# Fitting a nanobody to a bacterial nucleotidyltransferase domain

A surface that mixes charged and oily groups poses a chemical problem: a binder has to cover the hydrophobic parts without stranding polar atoms away from water. The site on this target, a bacterial polymerase beta nucleotidyltransferase domain-containing protein, combined an acidic cluster, histidines, aromatic rings and a partly hydrophobic helix.

Target sequence: MGAVDTAIENRARAAVKVLSRFGAVRAAYLFGSHVEGAPDEWSDIDVAVFMEGIEEWDIHQHVAAMALVMAKVGSDVETHLFPVSSLDNPPRASFAQYILRHGIRIFEQQ

Starting nanobody: QVQLQESGGGLVQPGGSLRLSCAASGTIITINDYGWYRQAPGKERELVASISPSGRTLYAESVEGRFTISRDNVKNTLYLQMNSLKPEDTAMYYCRDDNYESWGQGTQVTVSS

Structure prediction before any mutation:
Amino acid sequence: MGAVDTAIENRARAAVKVLSRFGAVRAAYLFGSHVEGAPDEWSDIDVAVFMEGIEEWDIHQHVAAMALVMAKVGSDVETHLFPVSSLDNPPRASFAQYILRHGIRIFEQQ
Amino acid sequence: QVQLQESGGGLVQPGGSLRLSCAASGTIITINDYGWYRQAPGKERELVASISPSGRTLYAESVEGRFTISRDNVKNTLYLQMNSLKPEDTAMYYCRDDNYESWGQGTQVTVSS
């Protein structure tokens, strides 16, 4: 697992800041090719964001949040929105657990 | 409420192929991460394949190169194409919305000569 470019981390944190307008972010993780692979200039930036209350969002709120990240940060940033239960008690062998084990934490609420 | 219904399981010989389907309702499958999971008798459930909103995929080492996850956004349906099936692929297969934490009921795949 290689070191992550500071510019990539800063863009991921910018996405977290945009999403914080929609609800409290508990934690966020960077994963994917920038963490585990050999990224190039066209590689997406994958950010897992664990948010309070997301399970109560309707589809319009979800789409609006994702669209605002694209508009403010860039269309090459993909956010993966999870409820806090996936952070606190991820199911064994789940995608959330994979992210928590292999990703880089870039944000944590105090 | 998100509802997920798997289909396409069955009995197949080693080396054969099956395509599993997962029809989703109450959501749009392109907004969340979707996964196929399996559980064999006496074993823990494991992630087999995952597809992101943008279409990027992830596979368990044991199935990489043999299984392909995909979706049809018009039909709101997730697929798992399983090729070169082995007896060790025998399991109940489930689809899951990994962000809303919704499970399907499962479809049985049995690989036996």
């Amino acid at each position: 697992m290689g070191a992550v470019d500071t510019a990539i981390e800063n863009r991921a944190r910018a996405a977290v800041k945009v999403l914080s307008r929609f609800g409290a972010v508990r934690a966020a993780y960077l994963f994917g090719s920038h963490v585990e692979g050999a990224p190039d200039e066209w590689s997406d930036i994958d950010v897992a964001v664990f948010m309070e209350g997301i399970e109560e969002w309707d589809i319009h709120q979800h789409v609006a949040a994702m669209a605002l990240v694209m508009a403010k940060v860039g269309s090459d940033v993909e956010t993966h929105l999870f409820p806090v239960s996936s952070l606190d008690n991820p199911p064994r062998a789940s995608f959330a657990q994979y992210i928590l084990r292999h990703g880089i934490r870039i944000f944590e609420q105090q | 409420q998100v509802q997920l219904q798997e289909s396409g399981g069955g009995l197949v010989q080693p080396g054969g192929s099956l395509r599993l389907s997962c029809a989703a309702s109450g959501t749009i499958i392109t907004i969340n991460d979707y996964g196929w999971y399996r559980q064999a008798p006496g074993k823990e459930r494991e992630l087999v394949a995952s597809i992101s909103p943008s279409g990027r995929t992830l596979y368990a080492e044991s199935v990489e190169g043999r299984f392909t996850i995909s979706r049809d956004n018009v039909k709101n349906t997730l697929y798992l194409q399983m090729n070169s099936l082995k007896p060790e692929d025998t399991a109940m297969y489930y689809c899951r919305d990994d962000n809303y934490e919704s499970w399907g009921q499962g479809t049985q795949v049995t690989v036996s000569s």

All structures and binding effects here were computed, so they are plausible estimates rather than measurements. Residues are numbered sequentially along each chain, not by an antibody scheme. Each round modified the current lead, initially the starting nanobody, and was compared with it.

## The target's strands and their surroundings

Round 1 made the replacement S50E in CDR2, where serine only grazed the target's Phe95. Computed binding went down sharply, and the variant could not be placed reliably. A larger, charged side chain probably fitted poorly beside the aromatic ring.

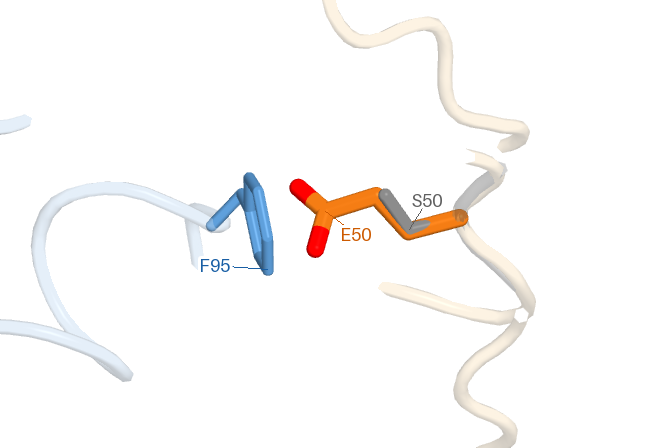
S50E near target Phe95, with the variant laid onto the earlier pose; close-ups show old side chains in gray, new ones in orange and target residues in blue. These views use one predicted model apiece and draw its polar contacts as dashes; the text counts only contacts that most of the models share.

Round 2 tried Y100H+E101W in CDR3. Tyr100 had packed against and hydrogen-bonded to target His62, while Glu101 had rested on target Pro83 and hydrogen-bonded to Ser85 and Ser86. The pair scored below the current lead and gave no dependable pose. Losing the serine bonds may have mattered, though neither replacement was tested alone.

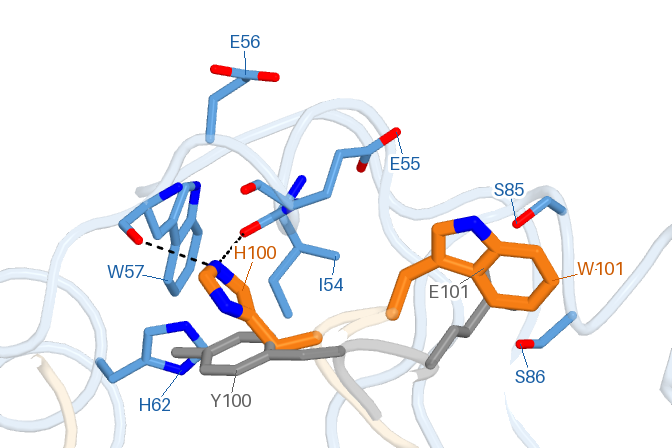
Y100H+E101W with target residues including His62, Ser85 and Ser86.

Round 3 combined S52K+L58R in CDR2, where Ser52 had hydrogen-bonded to target Glu78 and Leu58 had leaned on target Tyr98. This was predicted to be very harmful, and the binding geometry became uncertain. Despite the acidic residues nearby, two long cations apparently could not substitute for a short hydrogen-bonding group and a hydrophobic contact.

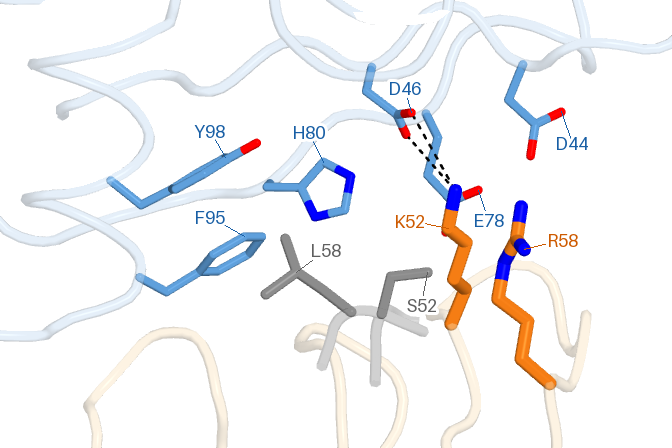
S52K+L58R with target Asp44, Asp46, Glu78, His80, Phe95 and Tyr98.

In round 4, D33V replaced a CDR1 aspartate that hydrogen-bonded to the target's His80 and lay against both His80 and Phe95. The variant scored far below the current lead, with no trustworthy placement. Valine is similar in size but its side chain cannot accept a hydrogen bond, suggesting that the polar link was important.

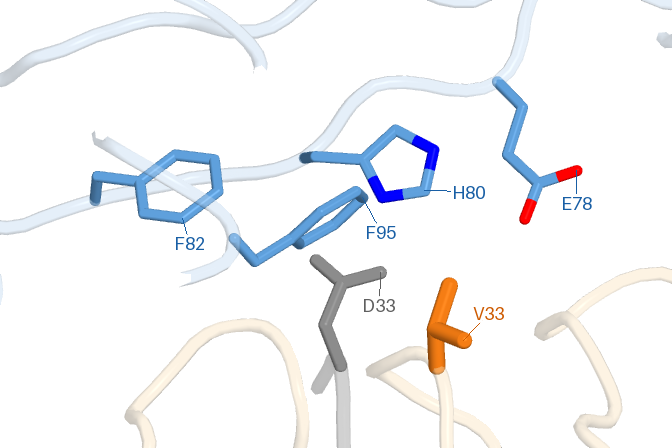
D33V with target Glu78, His80, Phe82 and Phe95.

## The target's His62 helix and Pro91 loop

Round 5 introduced I28L+Y100R. The binder's Ile28 had touched target Ile59, and its Tyr100 had engaged target His62. Computed binding went up greatly, making this the current lead. Leu28 kept the Ile59 contact, while Arg100 hydrogen-bonded to the backbone of target Ile54. Arginine's long reach toward backbone oxygens offered a plausible explanation, but the two replacements could not be credited separately.

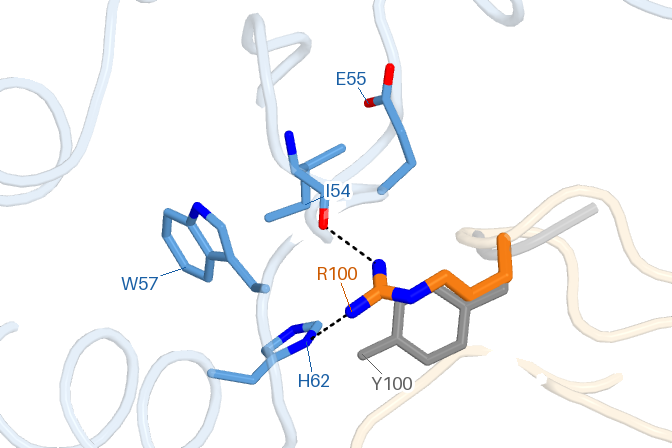
Y100R with target Ile54, Glu55, Trp57 and His62.

Round 6 tested R96L, at a CDR3 arginine that only brushed target Pro91. The replacement was predicted to diminish binding severely, and no reliable complex emerged. So faint a contact did not explain the loss; the arginine may have supported the nanobody's own loop structure.

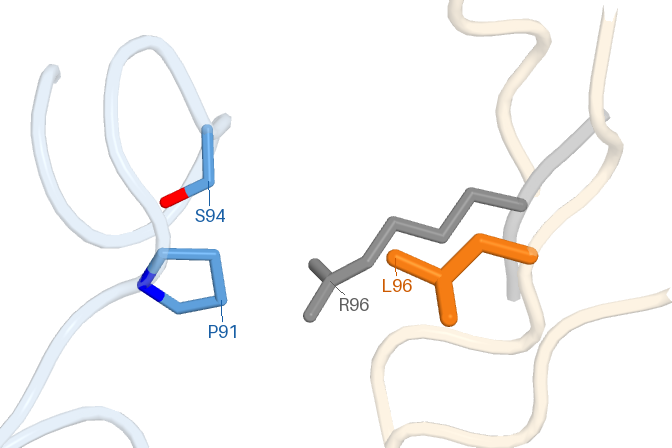
R96L beside target Pro91 and Ser94.

Round 7 made N32Y in CDR1, where asparagine scarcely reached target His62. The variant scored above the current lead and took its place. Tyr32 now packed against His62, and its broad ring probably supplied surface that the smaller amide could not.

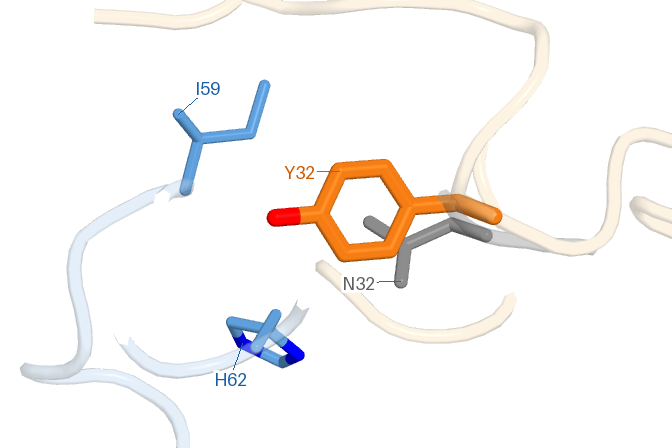
N32Y beside target Ile59 and His62.

Round 8 returned to the binder's Arg96 and its marginal contact with target Pro91, this time with R96Y. Computed binding fell steeply, leaving no credible pose. Neither an aliphatic nor an aromatic side chain had served here, hinting that arginine's charge or shape mattered.

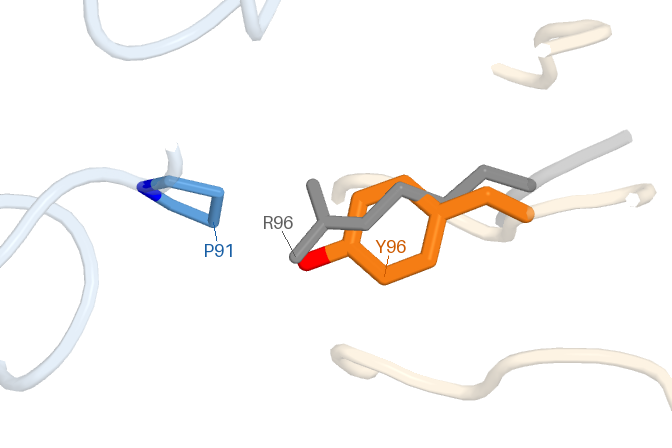
R96Y beside target Pro91.

## The target's acidic cluster and Phe95

In round 9, S52Y replaced the serine that hydrogen-bonded to target Glu78. It was predicted to be harmful and was dropped. Tyr52 lay against the target's Glu78, His80 and Phe95 but lacked the hydrogen bond. In this setting, the added packing apparently did not repay the cost of that loss or of fitting in a ring.

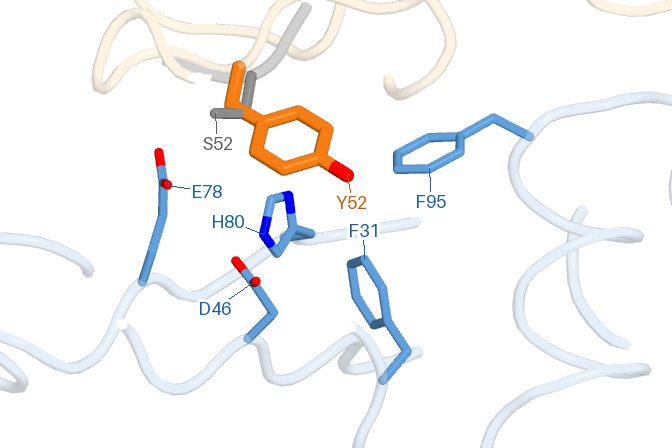
S52Y with target Phe31, Asp46, Glu78, His80 and Phe95.

Round 10 paired I31L+R56F. The binder's Ile31 had touched target Ile59 and Val63, while its Arg56 had formed salt bridges with target Asp44, Asp46 and Glu78. Computed binding was essentially unchanged, and the current lead stayed. Leu31 retained only the Val63 contact, and Phe56 settled against the target's Phe31 and Gly32. The binder's Ser50 and Ser54 also gained contacts with target Phe95 and Asp44, respectively. New packing may have offset the missing salt bridges.

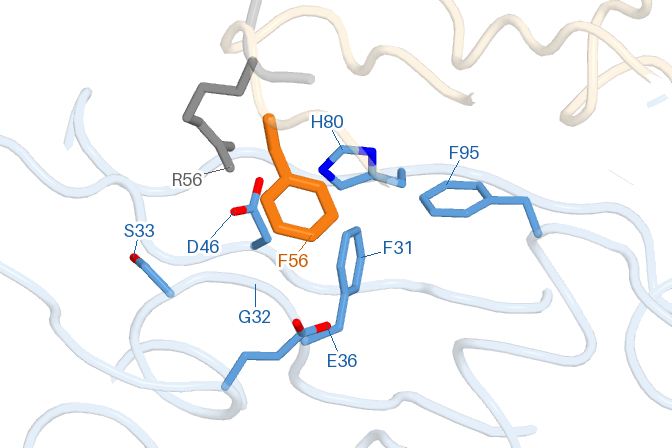
R56F with target residues including Phe31, Gly32 and Asp46.

Round 11 lengthened a CDR3 side chain with D98E, where aspartate had rested on target Phe95. This was predicted to boost binding and was carried forward. Glu98 touched the same ring, so the contacts did not explain the gain. Its extra methylene may have improved the fit while preserving the charge.

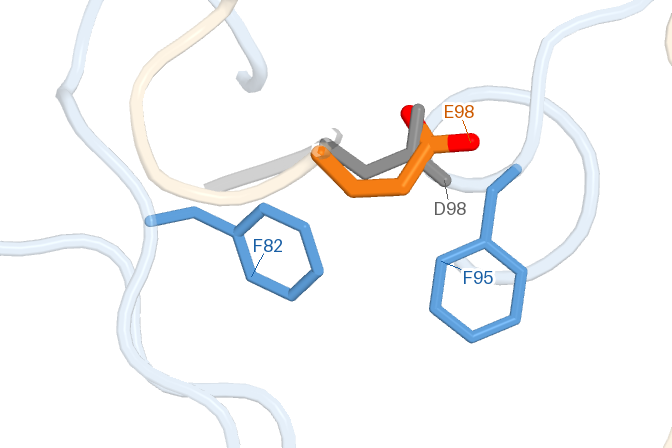
D98E beside target Phe82 and Phe95.

Round 12 tried P53N, at a CDR2 proline that sat against target Glu78. The variant scored below the current lead. Asn53 hydrogen-bonded to target His80 and the Thr79 backbone, and the binder's Ser54 gained a bond to target Asp46. However, Glu78 lost its bonds to the binder's Ser52 and Ser54 backbone. Proline's rigidity had probably held the loop in shape around that glutamate.

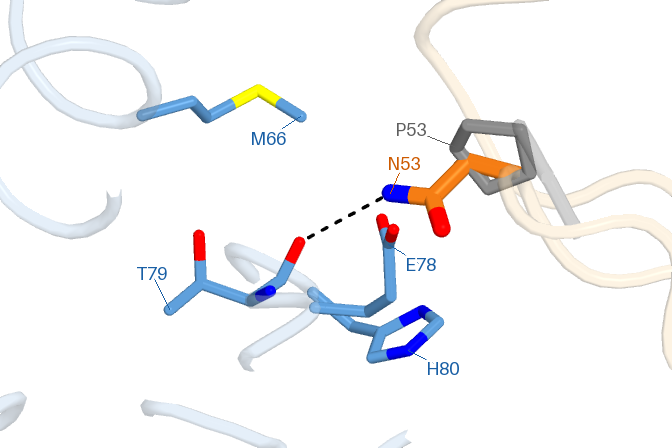
P53N with target Met66, Glu78, Thr79 and His80.

Round 13 repeated S52Y, now with Glu98 in the binder, again removing a serine bonded to target Glu78. It was predicted to be harmless but no help, and was not kept. Tyr52 once more met the target's Glu78, His80 and Phe95. The binder's Pro53 gained contact with target Met66, while its Leu47 lost a backbone bond to target Ala93 and its Leu58 left target Phe95 and Tyr98. The ring seemed to trade some contacts for others, with a balance that may have depended on the surrounding sequence.

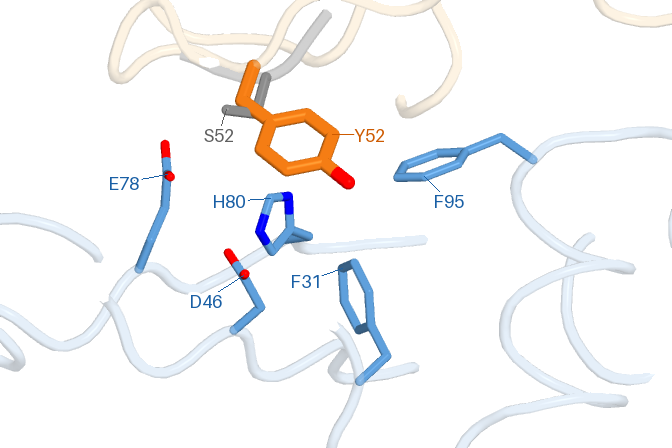
S52Y among target Phe31, Asp46, Glu78, His80 and Phe95.

## CDR1 along the helix face

In round 14, Y32S replaced the tyrosine lying against target His62. Computed binding went down by a wide margin. Ser32 hardly reached the histidine, and the binder's Ile31 lost contact with target Val63. New hydrogen bonds from the binder's Arg100 to target His62 and the Trp57 backbone did not compensate. The tyrosine had probably helped seat CDR1 on the helix.

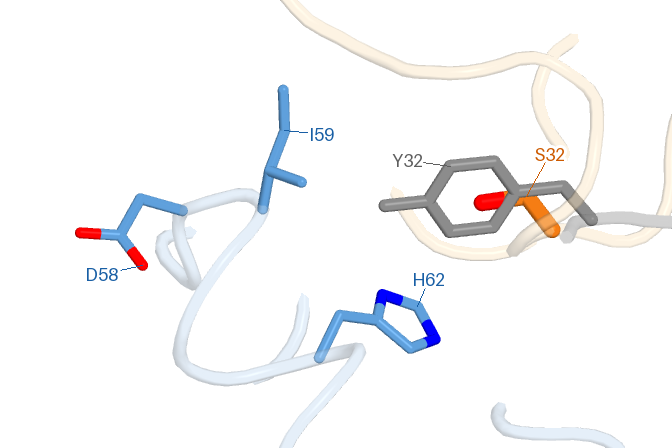
Y32S with target Asp58, Ile59 and His62.

Round 15 tested I31L alone, at the isoleucine touching target Ile59 and Val63. The variant scored about level with the current lead and was not adopted. Leu31 kept both contacts, although the binder's Ser52 lost its bond to target Glu78. This hydrophobic patch appeared to accept either branching pattern.

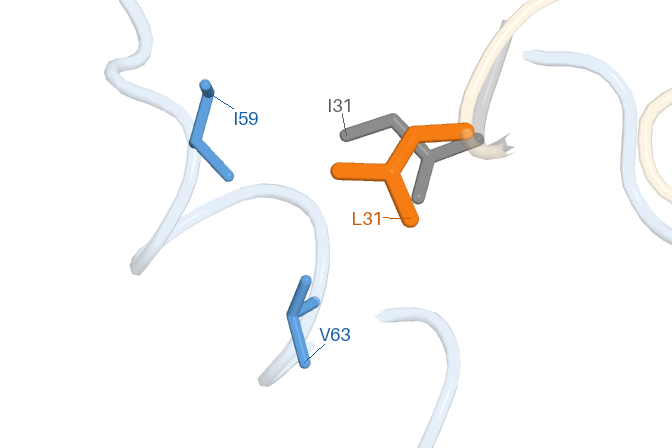
I31L beside target Ile59 and Val63.

Round 16 combined I31L+Y32T, changing the isoleucine on target Ile59 and Val63 and the tyrosine on target His62. The pair was predicted to diminish binding greatly. Leu31 now touched Ile59 and His62, while Thr32 made only glancing contact with that histidine. The binder's Glu98 gained contact with target Phe82, and its Arg100 bonded to the target's Glu55 backbone. Since I31L alone had been neutral, losing the tyrosine ring was the likely cause of the drop.

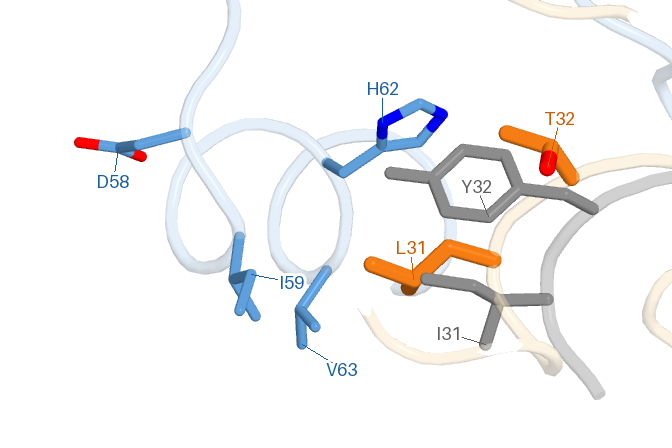
I31L+Y32T with target Asp58, Ile59, His62 and Val63.

## The whole interface

The best design came from round 11 and carried I28L+N32Y+D98E+Y100R. It scored far above the starting nanobody, and its interface was predicted with confidence.

Final sequence: QVQLQESGGGLVQPGGSLRLSCAASGTLITIYDYGWYRQAPGKERELVASISPSGRTLYAESVEGRFTISRDNVKNTLYLQMNSLKPEDTAMYYCRDENRESWGQGTQVTVSS

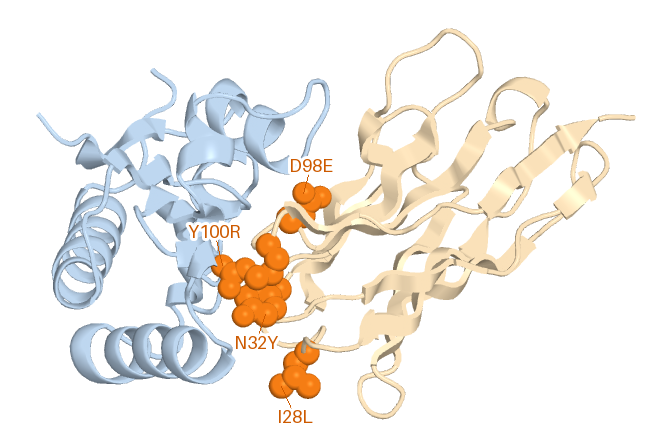
The final complex, with the target in pale blue, the binder in pale orange and side chains that differ from the start as orange spheres.

Along the target's Ile59, His62 and Val63, the predictions favored aliphatic side chains at binder positions 28 and 31 and a tyrosine ring at 32. On the strands, they favored the binder's Asp33 against target His80, and its compact Ser52, Pro53 and Ser54 turn around target Glu78. Salt bridges from binder position 56 appeared exchangeable for aromatic packing.

In CDR3, the predictions favored arginine at 96 and glutamate at 98, the latter against target Phe95. Arg100 was favored together with Leu28, although it showed no direct target contact in the final model. The binder's Asn99 and Glu101 kept hydrogen bonds to the target's Leu81 backbone and Ser85 and Ser86, respectively. Its framework residues Tyr37, Glu44 and Leu47, never varied, held the target's Arg92 to Phe95 stretch.

The predictions argued against small side chains at binder position 32, valine at 33, glutamate at 50, asparagine at 53, and leucine or tyrosine at 96. Extra bulk at 52 never improved computed binding, even when it touched more of the target.